Target: DUF177 domain-containing protein from Thermincola

Target sequence: MVIDISKVKRTPELRETFQLREQMEPITNGKDRIEFSEPVEITGKIENTGGKLIVLGNISARLRLTCSRCLEQYPHELATSFERAFRLTPEDASAEGSEEETEIISGEKLDLTDMIVESILLELPMKQVCSEECKGLCKKCGINLNKTACNCEDDDIDPRFEVLKNYFKS

Starting minibinder sequence: NLVILLFFKFRKFMKEAYKLIRENPNISSAELHNLIEEEIEEFLESVKGLLSRKEFRYFEKKIRKRAFKELFEYYKELQ

A model of the two together, with the target as the first chain:
């Protein structure tokens, strides 16, 4: 996810808009996997303030998430934004501990990929369920209870114990 | 990418923080604020050595804002 900044970088007070639409690779960490079912769309602005580049972006993504209850994949639409400042000159690089720990731009292109990934990870819901009514998997046989009923669990349970079971579960 | 890994670690931290709030329903708003602050500082210290100074300040700013917002919103829903 890269934009050409050559003109904006060299022209103080210039503002430009940009638009990207690119397929992103899945975000993975061990068993955690976030897939993009469609190309990610970025619309934004970049501005040269004389000493910094200010980048604003709006992210629109359609994800494939895994339900934590039934393990089925489901779609999730996500919209978020980012703002980042970059220094244009090395003079500010020697100011360690400056309030803005901003990266210096040394090239003609700016890679937005890490900003996008970080913004997506921050916006993801903490509860990943396909539906609030998801029944999950059978504890004994692992079948998806949203699709199929099974009688594996508690086949011989006394109805009086069924009442107690529901009491403690709720 | 190390920053990505740390955002996954932050998500795990948040799950534990939600559990803590659920398990302490009578906690006051002031007590919760202090508890969240202590937990965030401990988490940040545990990852500080993994990041450059610049990366750490960026990460801290993002997660601190997110954590307080979400945990207090959750706390209010439980009241």
């Amino acid at each position: 996810m890269v934009i050409d900044i050559s003109k904006v970088k060299r022209t103080p007070e210039l503002r430009e808009t940009f638009q990207l639409r690119e397929q992103m690779e899945p975000i993975t960490n061990g068993k955690d996997r976030i897939e993009f079912s469609e190309p990610v769309e970025i619309t934004g602005k970049i501005e040269n303030t004389g000493g910094k580049l200010i980048v604003l972006g709006n992210i629109s993504a359609r994800l494939r998430l895994t339900c934590s209850r039934c393990l089925e994949q489901y779609p999730h639409e996500l919209a978020t934004s980012f703002e980042r400042a970059f220094r244009l000159t090395p003079e500010d690089a020697s100011a360690e501990g400056s309030e803005e720990e901003t990266e210096i731009i040394s090239g003609e292109k700016l890679d937005l990929t890490d900003m996008i990934v970080e913004s997506i990870l921050l916006e993801l819901p903490m509860k990943q369920v396909c539906s609030e009514e998801c029944k999950g998997l059978c504890k004994k046989c692992g079948i998806n209870l949203n699709k199929t009923a099974c009688n594996c669990e508690d086949d011989d349970i006394d109805p009086r114990f069924e009442v107690l079971k529901n009491y403690f579960k709720s | 990418n190390l920053v990505i890994l740390l955002f996954f670690k932050f998500r795990k931290f948040m799950k534990e923080a939600y559990k803590l709030i659920r398990e302490n329903p009578n906690i006051s708003s002031a007590e919760l604020h202090n508890l969240i602050e202590e937990e965030i500082e401990e988490f940040l210290e545990s990852v500080k050595g993994l990041l450059s100074r610049k990366e750490f300040r960026y990460f801290e700013k993002k997660i601190r804002k997110r954590a307080f917002k979400e945990l207090f919103e959750y706390y209010k829903e439980l009241q």

All structures and binding outcomes here come from computation, and none has been measured.

## Mutant 1

What does Phe8→Glu do in the binder's first helix?

Prediction: It ranks worse than the starting design, which remains the current lead. Phe8 lies against the target's Ile27, Asn29, Asp32, Ile34 and Leu121, whereas the mutant cannot be placed reliably. A carboxylate probably suits neither the hydrophobic residues nor the acidic Asp32.

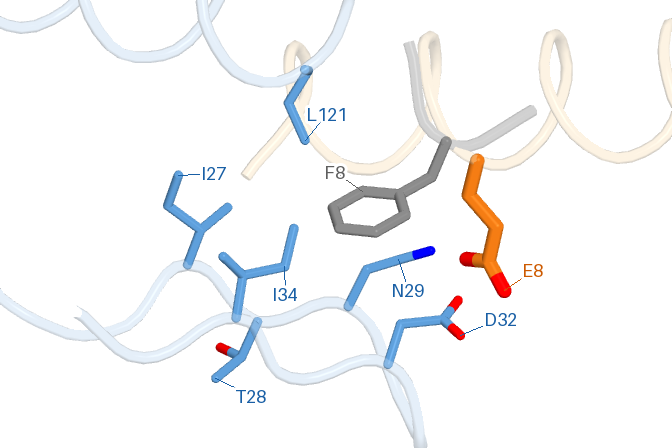
Phe8→Glu overlaid on the earlier pose near Ile27, Asn29, Asp32 and Leu121, with the old side chain gray, the new one orange and target residues blue. The close-ups each come from a single predicted structure, whose polar contacts are dashed; the description keeps to bonds found in a majority of the models.

## Mutant 2

How does Lys62→Leu, in the third helix, fare?

Prediction: Predicted affinity is lower. Lys62 rests against the target's Leu122, and with leucine the binding mode becomes uncertain. That contact does not explain the result, since leucine should suit a hydrophobic neighbour.

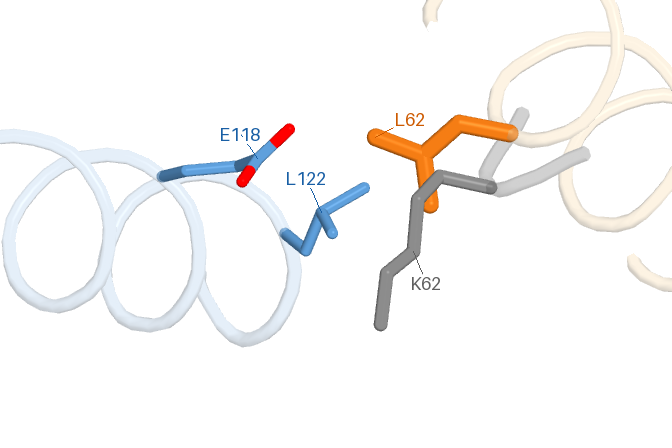
Lys62→Leu beside the target's Glu118 and Leu122.

## Mutant 3

What happens with Phe8→His?

Prediction: The substitution is predicted to be damaging, and no dependable pose emerges. Histidine keeps a ring, but a smaller, more polar one may cover the target's Ile27, Ile34 and Leu121 poorly.

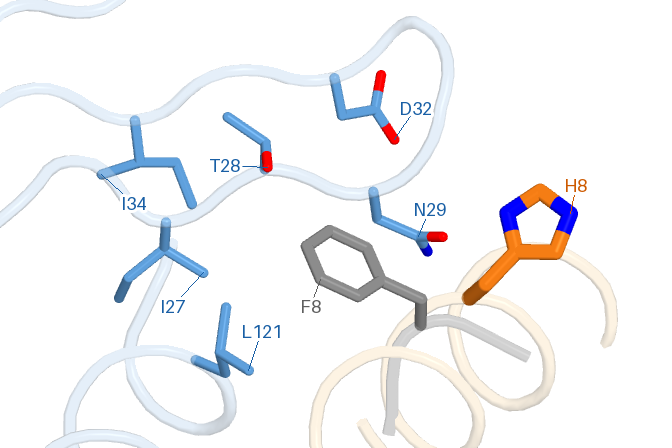
Phe8→His among the target's Ile27, Asn29, Asp32, Ile34 and Leu121.

## Mutant 4

What is the effect of Tyr58→Arg in the third helix?

Prediction: This mutant ranks better and becomes the current lead. Tyr58 lay against the target's Arg84 and Glu118, while Arg58 puts a positive charge near Arg84, which hardly explains a gain. New contacts elsewhere may help: binder Val3 meets target Val117, and binder Lys54 meets target Glu100.

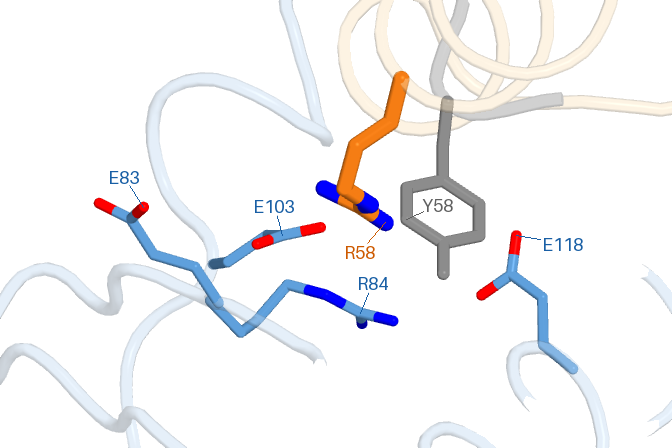
Tyr58→Arg near the target's Arg84, Glu103 and Glu118.

## Mutant 5

How does Phe8→Val/Arg58→Asp compare?

Prediction: It ranks far worse, with no trustworthy pose. Valine may be too short to replace the ring now lying against the target's Asn29 and Asp32. Aspartate removes the like charge beside target Arg84 but brings acid to a largely acidic surface. Either could be responsible.

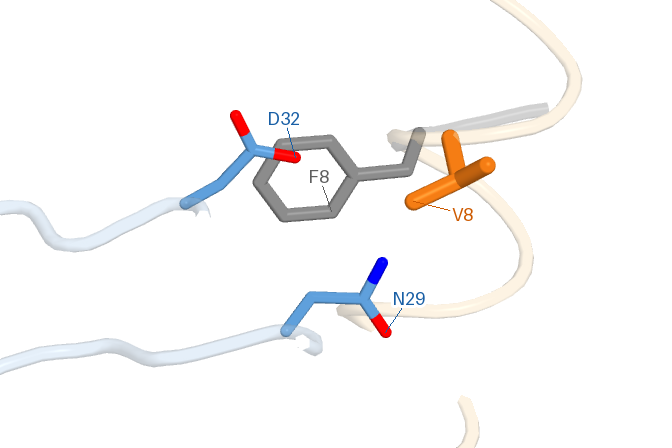
Phe8→Val overlaid on the earlier pose beside the target's Asn29 and Asp32.

## Mutant 6

Does Glu38→Arg, in the second helix, matter?

Prediction: Predicted affinity is higher, and Arg38 joins the current lead. Neither side chain contacts the target consistently, and the contacts just gained by binder Val3 and Lys54 disappear. A more positive binder may suit this acidic target, but direct contacts offer no explanation.

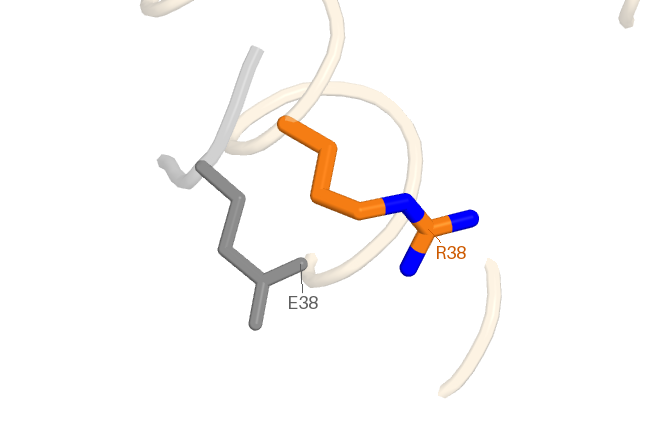
Glu38→Arg, with no target residue close enough to be drawn.

## Mutant 7

What follows from Arg58→Lys?

Prediction: The modelled interface deteriorates. Lysine only grazes the target's Glu101, although binder Lys54 and Arg66 gain contacts with target Glu100 and Leu122. Positive charge alone seems insufficient here, so arginine's reach or shape may matter.

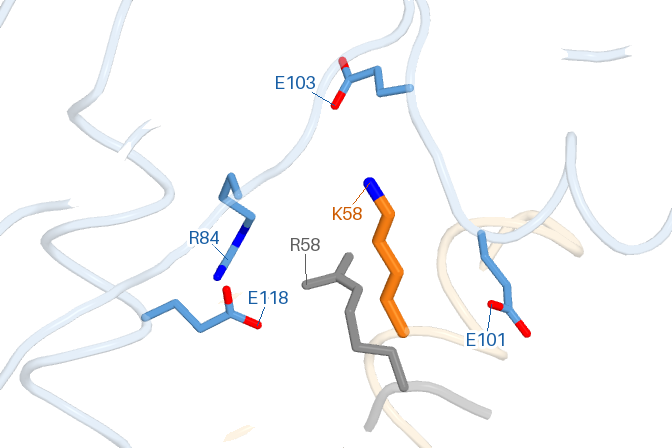
Arg58→Lys near the target's Arg84, Glu101 and Glu118.

## Mutant 8

What does Leu5→Lys change in the first helix?

Prediction: It is predicted to be tolerated, ranking about the same, and is not carried forward. Both side chains merely brush the target's Asn29, suggesting a peripheral position.

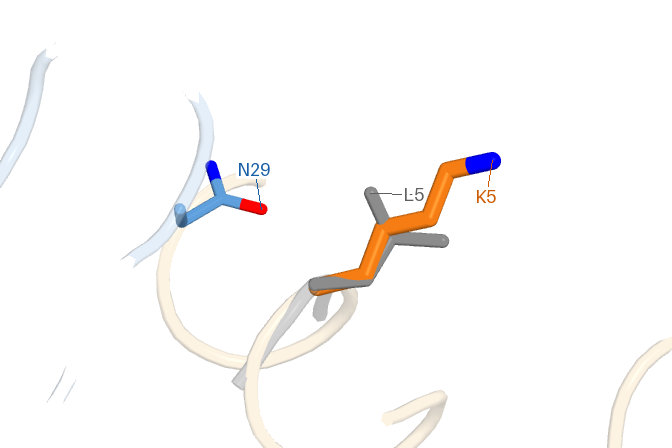
Leu5→Lys beside the target's Asn29.

## Mutant 9

How does the binder respond to Asn1→Glu/Phe8→Lys/Arg11→Met?

Prediction: Predicted affinity is far lower, and the pose is uncertain. Glu1 brings acid to a position near the target's Asp114, and Lys8 removes the ring from target Asn29 and Asp32. Met11 cannot reproduce arginine's hydrogen bonds to the backbone of target Pro125 and Met126. Their separate costs are unresolved.

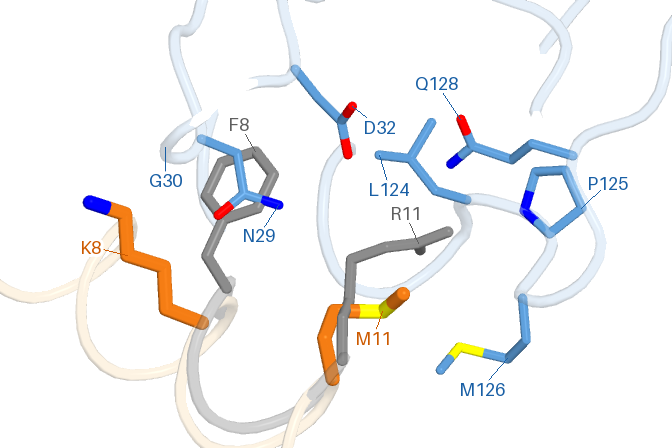
Arg11→Met and Phe8→Lys near the target's Asn29, Asp32, Pro125 and Met126.

## Mutant 10

What about Asn1→Tyr, at the binder's N-terminus?

Prediction: The mutant ranks worse. Asn1 lightly touches the target's Asp114, while tyrosine finds no lasting partner. The bulky ring apparently adds nothing to replace that small contact.

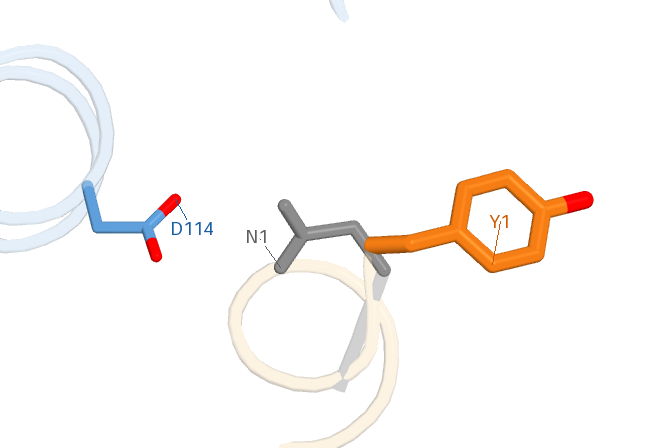
Asn1→Tyr near the target's Asp114.

## Mutant 11

What comes of Phe8→Gln/Tyr18→Phe/Arg66→Trp, across the first and third helices?

Prediction: The combination is predicted to be very damaging and yields no reliable pose. In the current lead, Arg66 hydrogen-bonds to the backbone of the target's Leu122 and Leu124, and both it and binder Tyr18 touch target Met126. Tryptophan is unlikely to preserve those bonds, but the lost ring at binder position 8 or hydroxyl at 18 could also contribute.

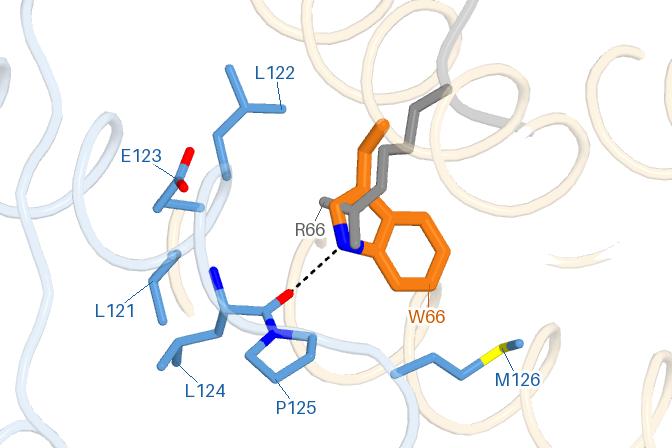
Arg66→Trp beside the target's Leu122, Leu124 and Met126.

## Mutant 12

What does Arg11→Met do alone?

Prediction: Predicted affinity is lower. Methionine still lies against the target's Met126, but the hydrogen bonds to the Pro125 and Met126 backbone vanish, as does binder Glu70's contact with Met126. Nonpolar contact appears to be only part of arginine's contribution.

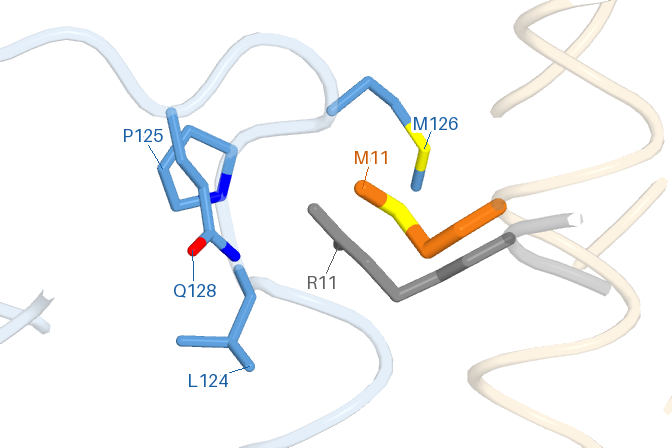
Arg11→Met against the target's Leu124, Pro125 and Met126.

## Mutant 13

And Arg11→Lys?

Prediction: It ranks worse. Lysine gives up the backbone hydrogen bonds and forms a salt bridge with the target's Asp32 instead. Binder Val3 and Phe7 gain contacts with target Val117 and Met126, without making up the difference. The loop probably favors arginine's guanidinium group, which can donate several hydrogen bonds at once.

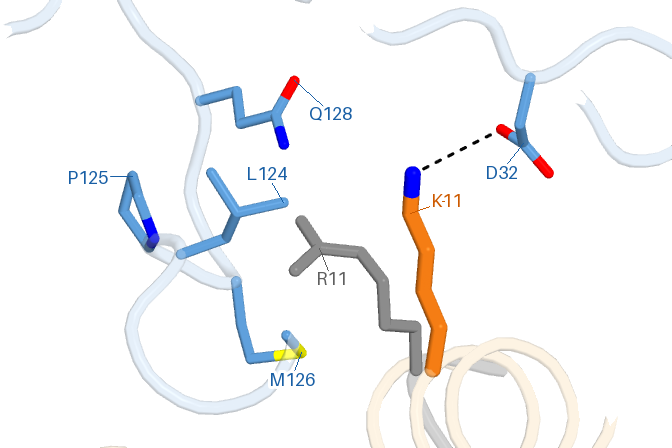
Arg11→Lys near the target's Asp32, Pro125 and Met126.

## Mutant 14

Where does Phe7→Met/Arg11→Lys, both in the first helix, rank?

Prediction: It ranks far worse and cannot be positioned with confidence. Phe7 lies against the target's Leu121 and Leu124, next to the loop that binder Arg11 holds. Lys11 is already unfavorable alone, and changing both residues may loosen this region further.

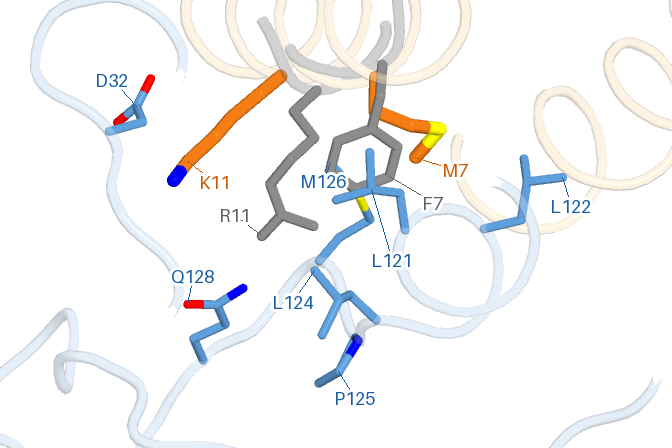
Arg11→Lys and Phe7→Met near the target's Leu121, Leu124 and Met126.

## Mutant 15

What is the outcome of Phe7→Met/Phe8→Tyr?

Prediction: The modelled interface improves greatly, and both substitutions enter the current lead. Met7 lies along the target's Glu118, Leu121 and Leu122, where Phe7 touched Leu121 and Leu124. Tyr8 keeps target Asn29 and Asp32 and adds Leu121.

Binder Phe10 shifts from target Met126 to Leu122, Val3 reaches target Asp114, and Arg11 gains a hydrogen bond to the Leu121 backbone. Binder Arg66 lets go of target Leu124 and Met126. A flexible methionine and a polar-tipped ring may seat the helix better, though neither can be credited alone.

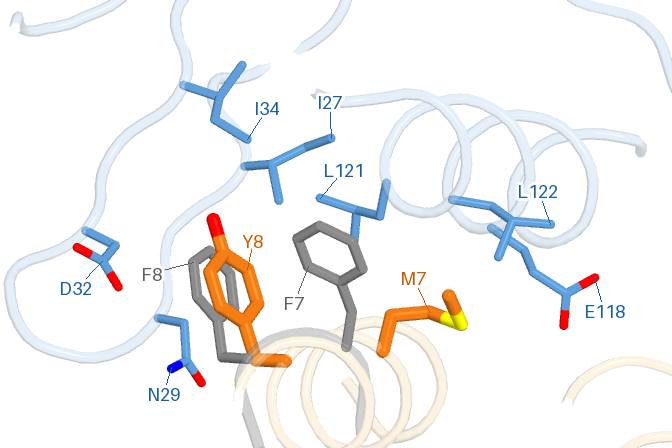
Phe8→Tyr and Phe7→Met near the target's Asn29, Asp32, Glu118, Leu121 and Leu122.

## Mutant 16

How does Phe10→Tyr/Lys15→Gln/Arg58→Tyr perform?

Prediction: Predicted affinity is much lower, with no convincing pose. Tyr10 adds a hydroxyl to a ring touching the target's hydrophobic Leu122, Gln15 replaces a lysine lying against target Met126, and Tyr58 reverses an earlier favorable substitution near target Arg84. Any of these might contribute.

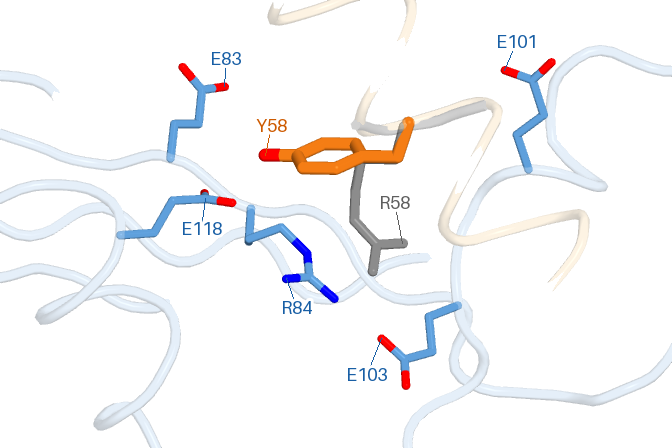
Arg58→Tyr overlaid on the earlier pose near the target's Arg84, Glu101 and Glu118.

## Mutant 17

What effect does Tyr8→Met have?

Prediction: The modelled interface deteriorates. Methionine keeps the target's Asn29 but loses Asp32 and Leu121. Spanning this site seems to take a broad aromatic ring as well as hydrophobicity.

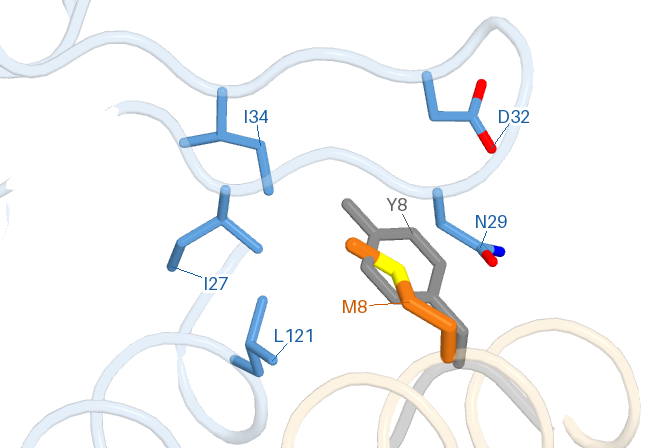
Tyr8→Met among the target's Asn29, Asp32 and Leu121.

## Mutant 18

What does Leu5→Arg/Lys54→Ser/Lys62→Leu do?

Prediction: The set is predicted to be advantageous and becomes the current lead. Arg5 brushes the target's Asn29, where Leu5 now had no stable contact. Ser54 touches target Glu101 instead of Glu100 and removes a positive charge near target Arg87, possibly easing repulsion. Leu62 stays against target Glu118 and Leu122 but gives up lysine's salt bridge to Glu118. Lys62→Leu alone ranked worse in the starting design, so it may either depend on context or be offset by its companions.

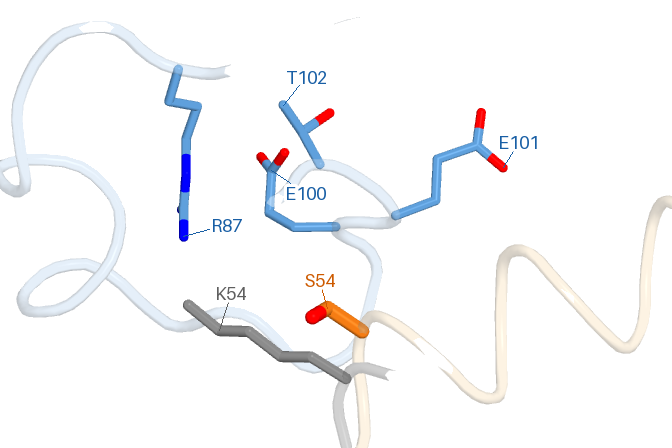
Lys54→Ser near the target's Arg87, Glu100 and Glu101.

## What the target wants

The best design overall is mutant 18, which ranks far better than the start and has a confidently modelled interface. It carries Leu5→Arg/Phe7→Met/Phe8→Tyr/Glu38→Arg/Lys54→Ser/Tyr58→Arg/Lys62→Leu.

Final sequence: NLVIRLMYKFRKFMKEAYKLIRENPNISSAELHNLIEREIEEFLESVKGLLSRSEFRRFEKLIRKRAFKELFEYYKELQ

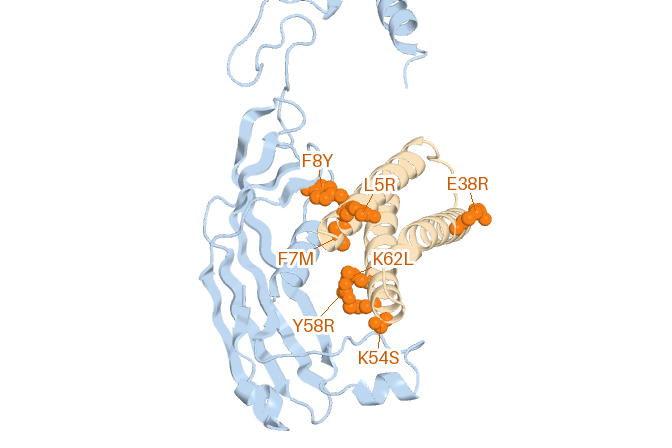
The final complex, with the target pale blue, the binder pale orange and side chains that differ from the start as orange spheres.

The predictions favor nonpolar side chains along the target's helix from Val117 to Leu122, supplied by binder Val3, Ile4, Met7, Phe10 and Leu62. Binder position 8 does best with a large aromatic ring, here tyrosine spanning target Asn29, Asp32 and Leu121. Position 11 favors arginine, which hydrogen-bonds to the backbone of target Leu121, Leu124 and Pro125, while binder Met14 and Lys15 cover target Met126.

On the binder's third helix, the predictions favor basic residues facing the target's glutamates, with arginine preferred at position 58. In the final model, binder Arg58, Lys61 and Arg66 form salt bridges with target Glu118, Glu101 and Glu123, respectively.

They argue against glutamate, histidine or methionine at binder position 8, lysine or methionine at 11, lysine or tyrosine at 58, and tyrosine at 1.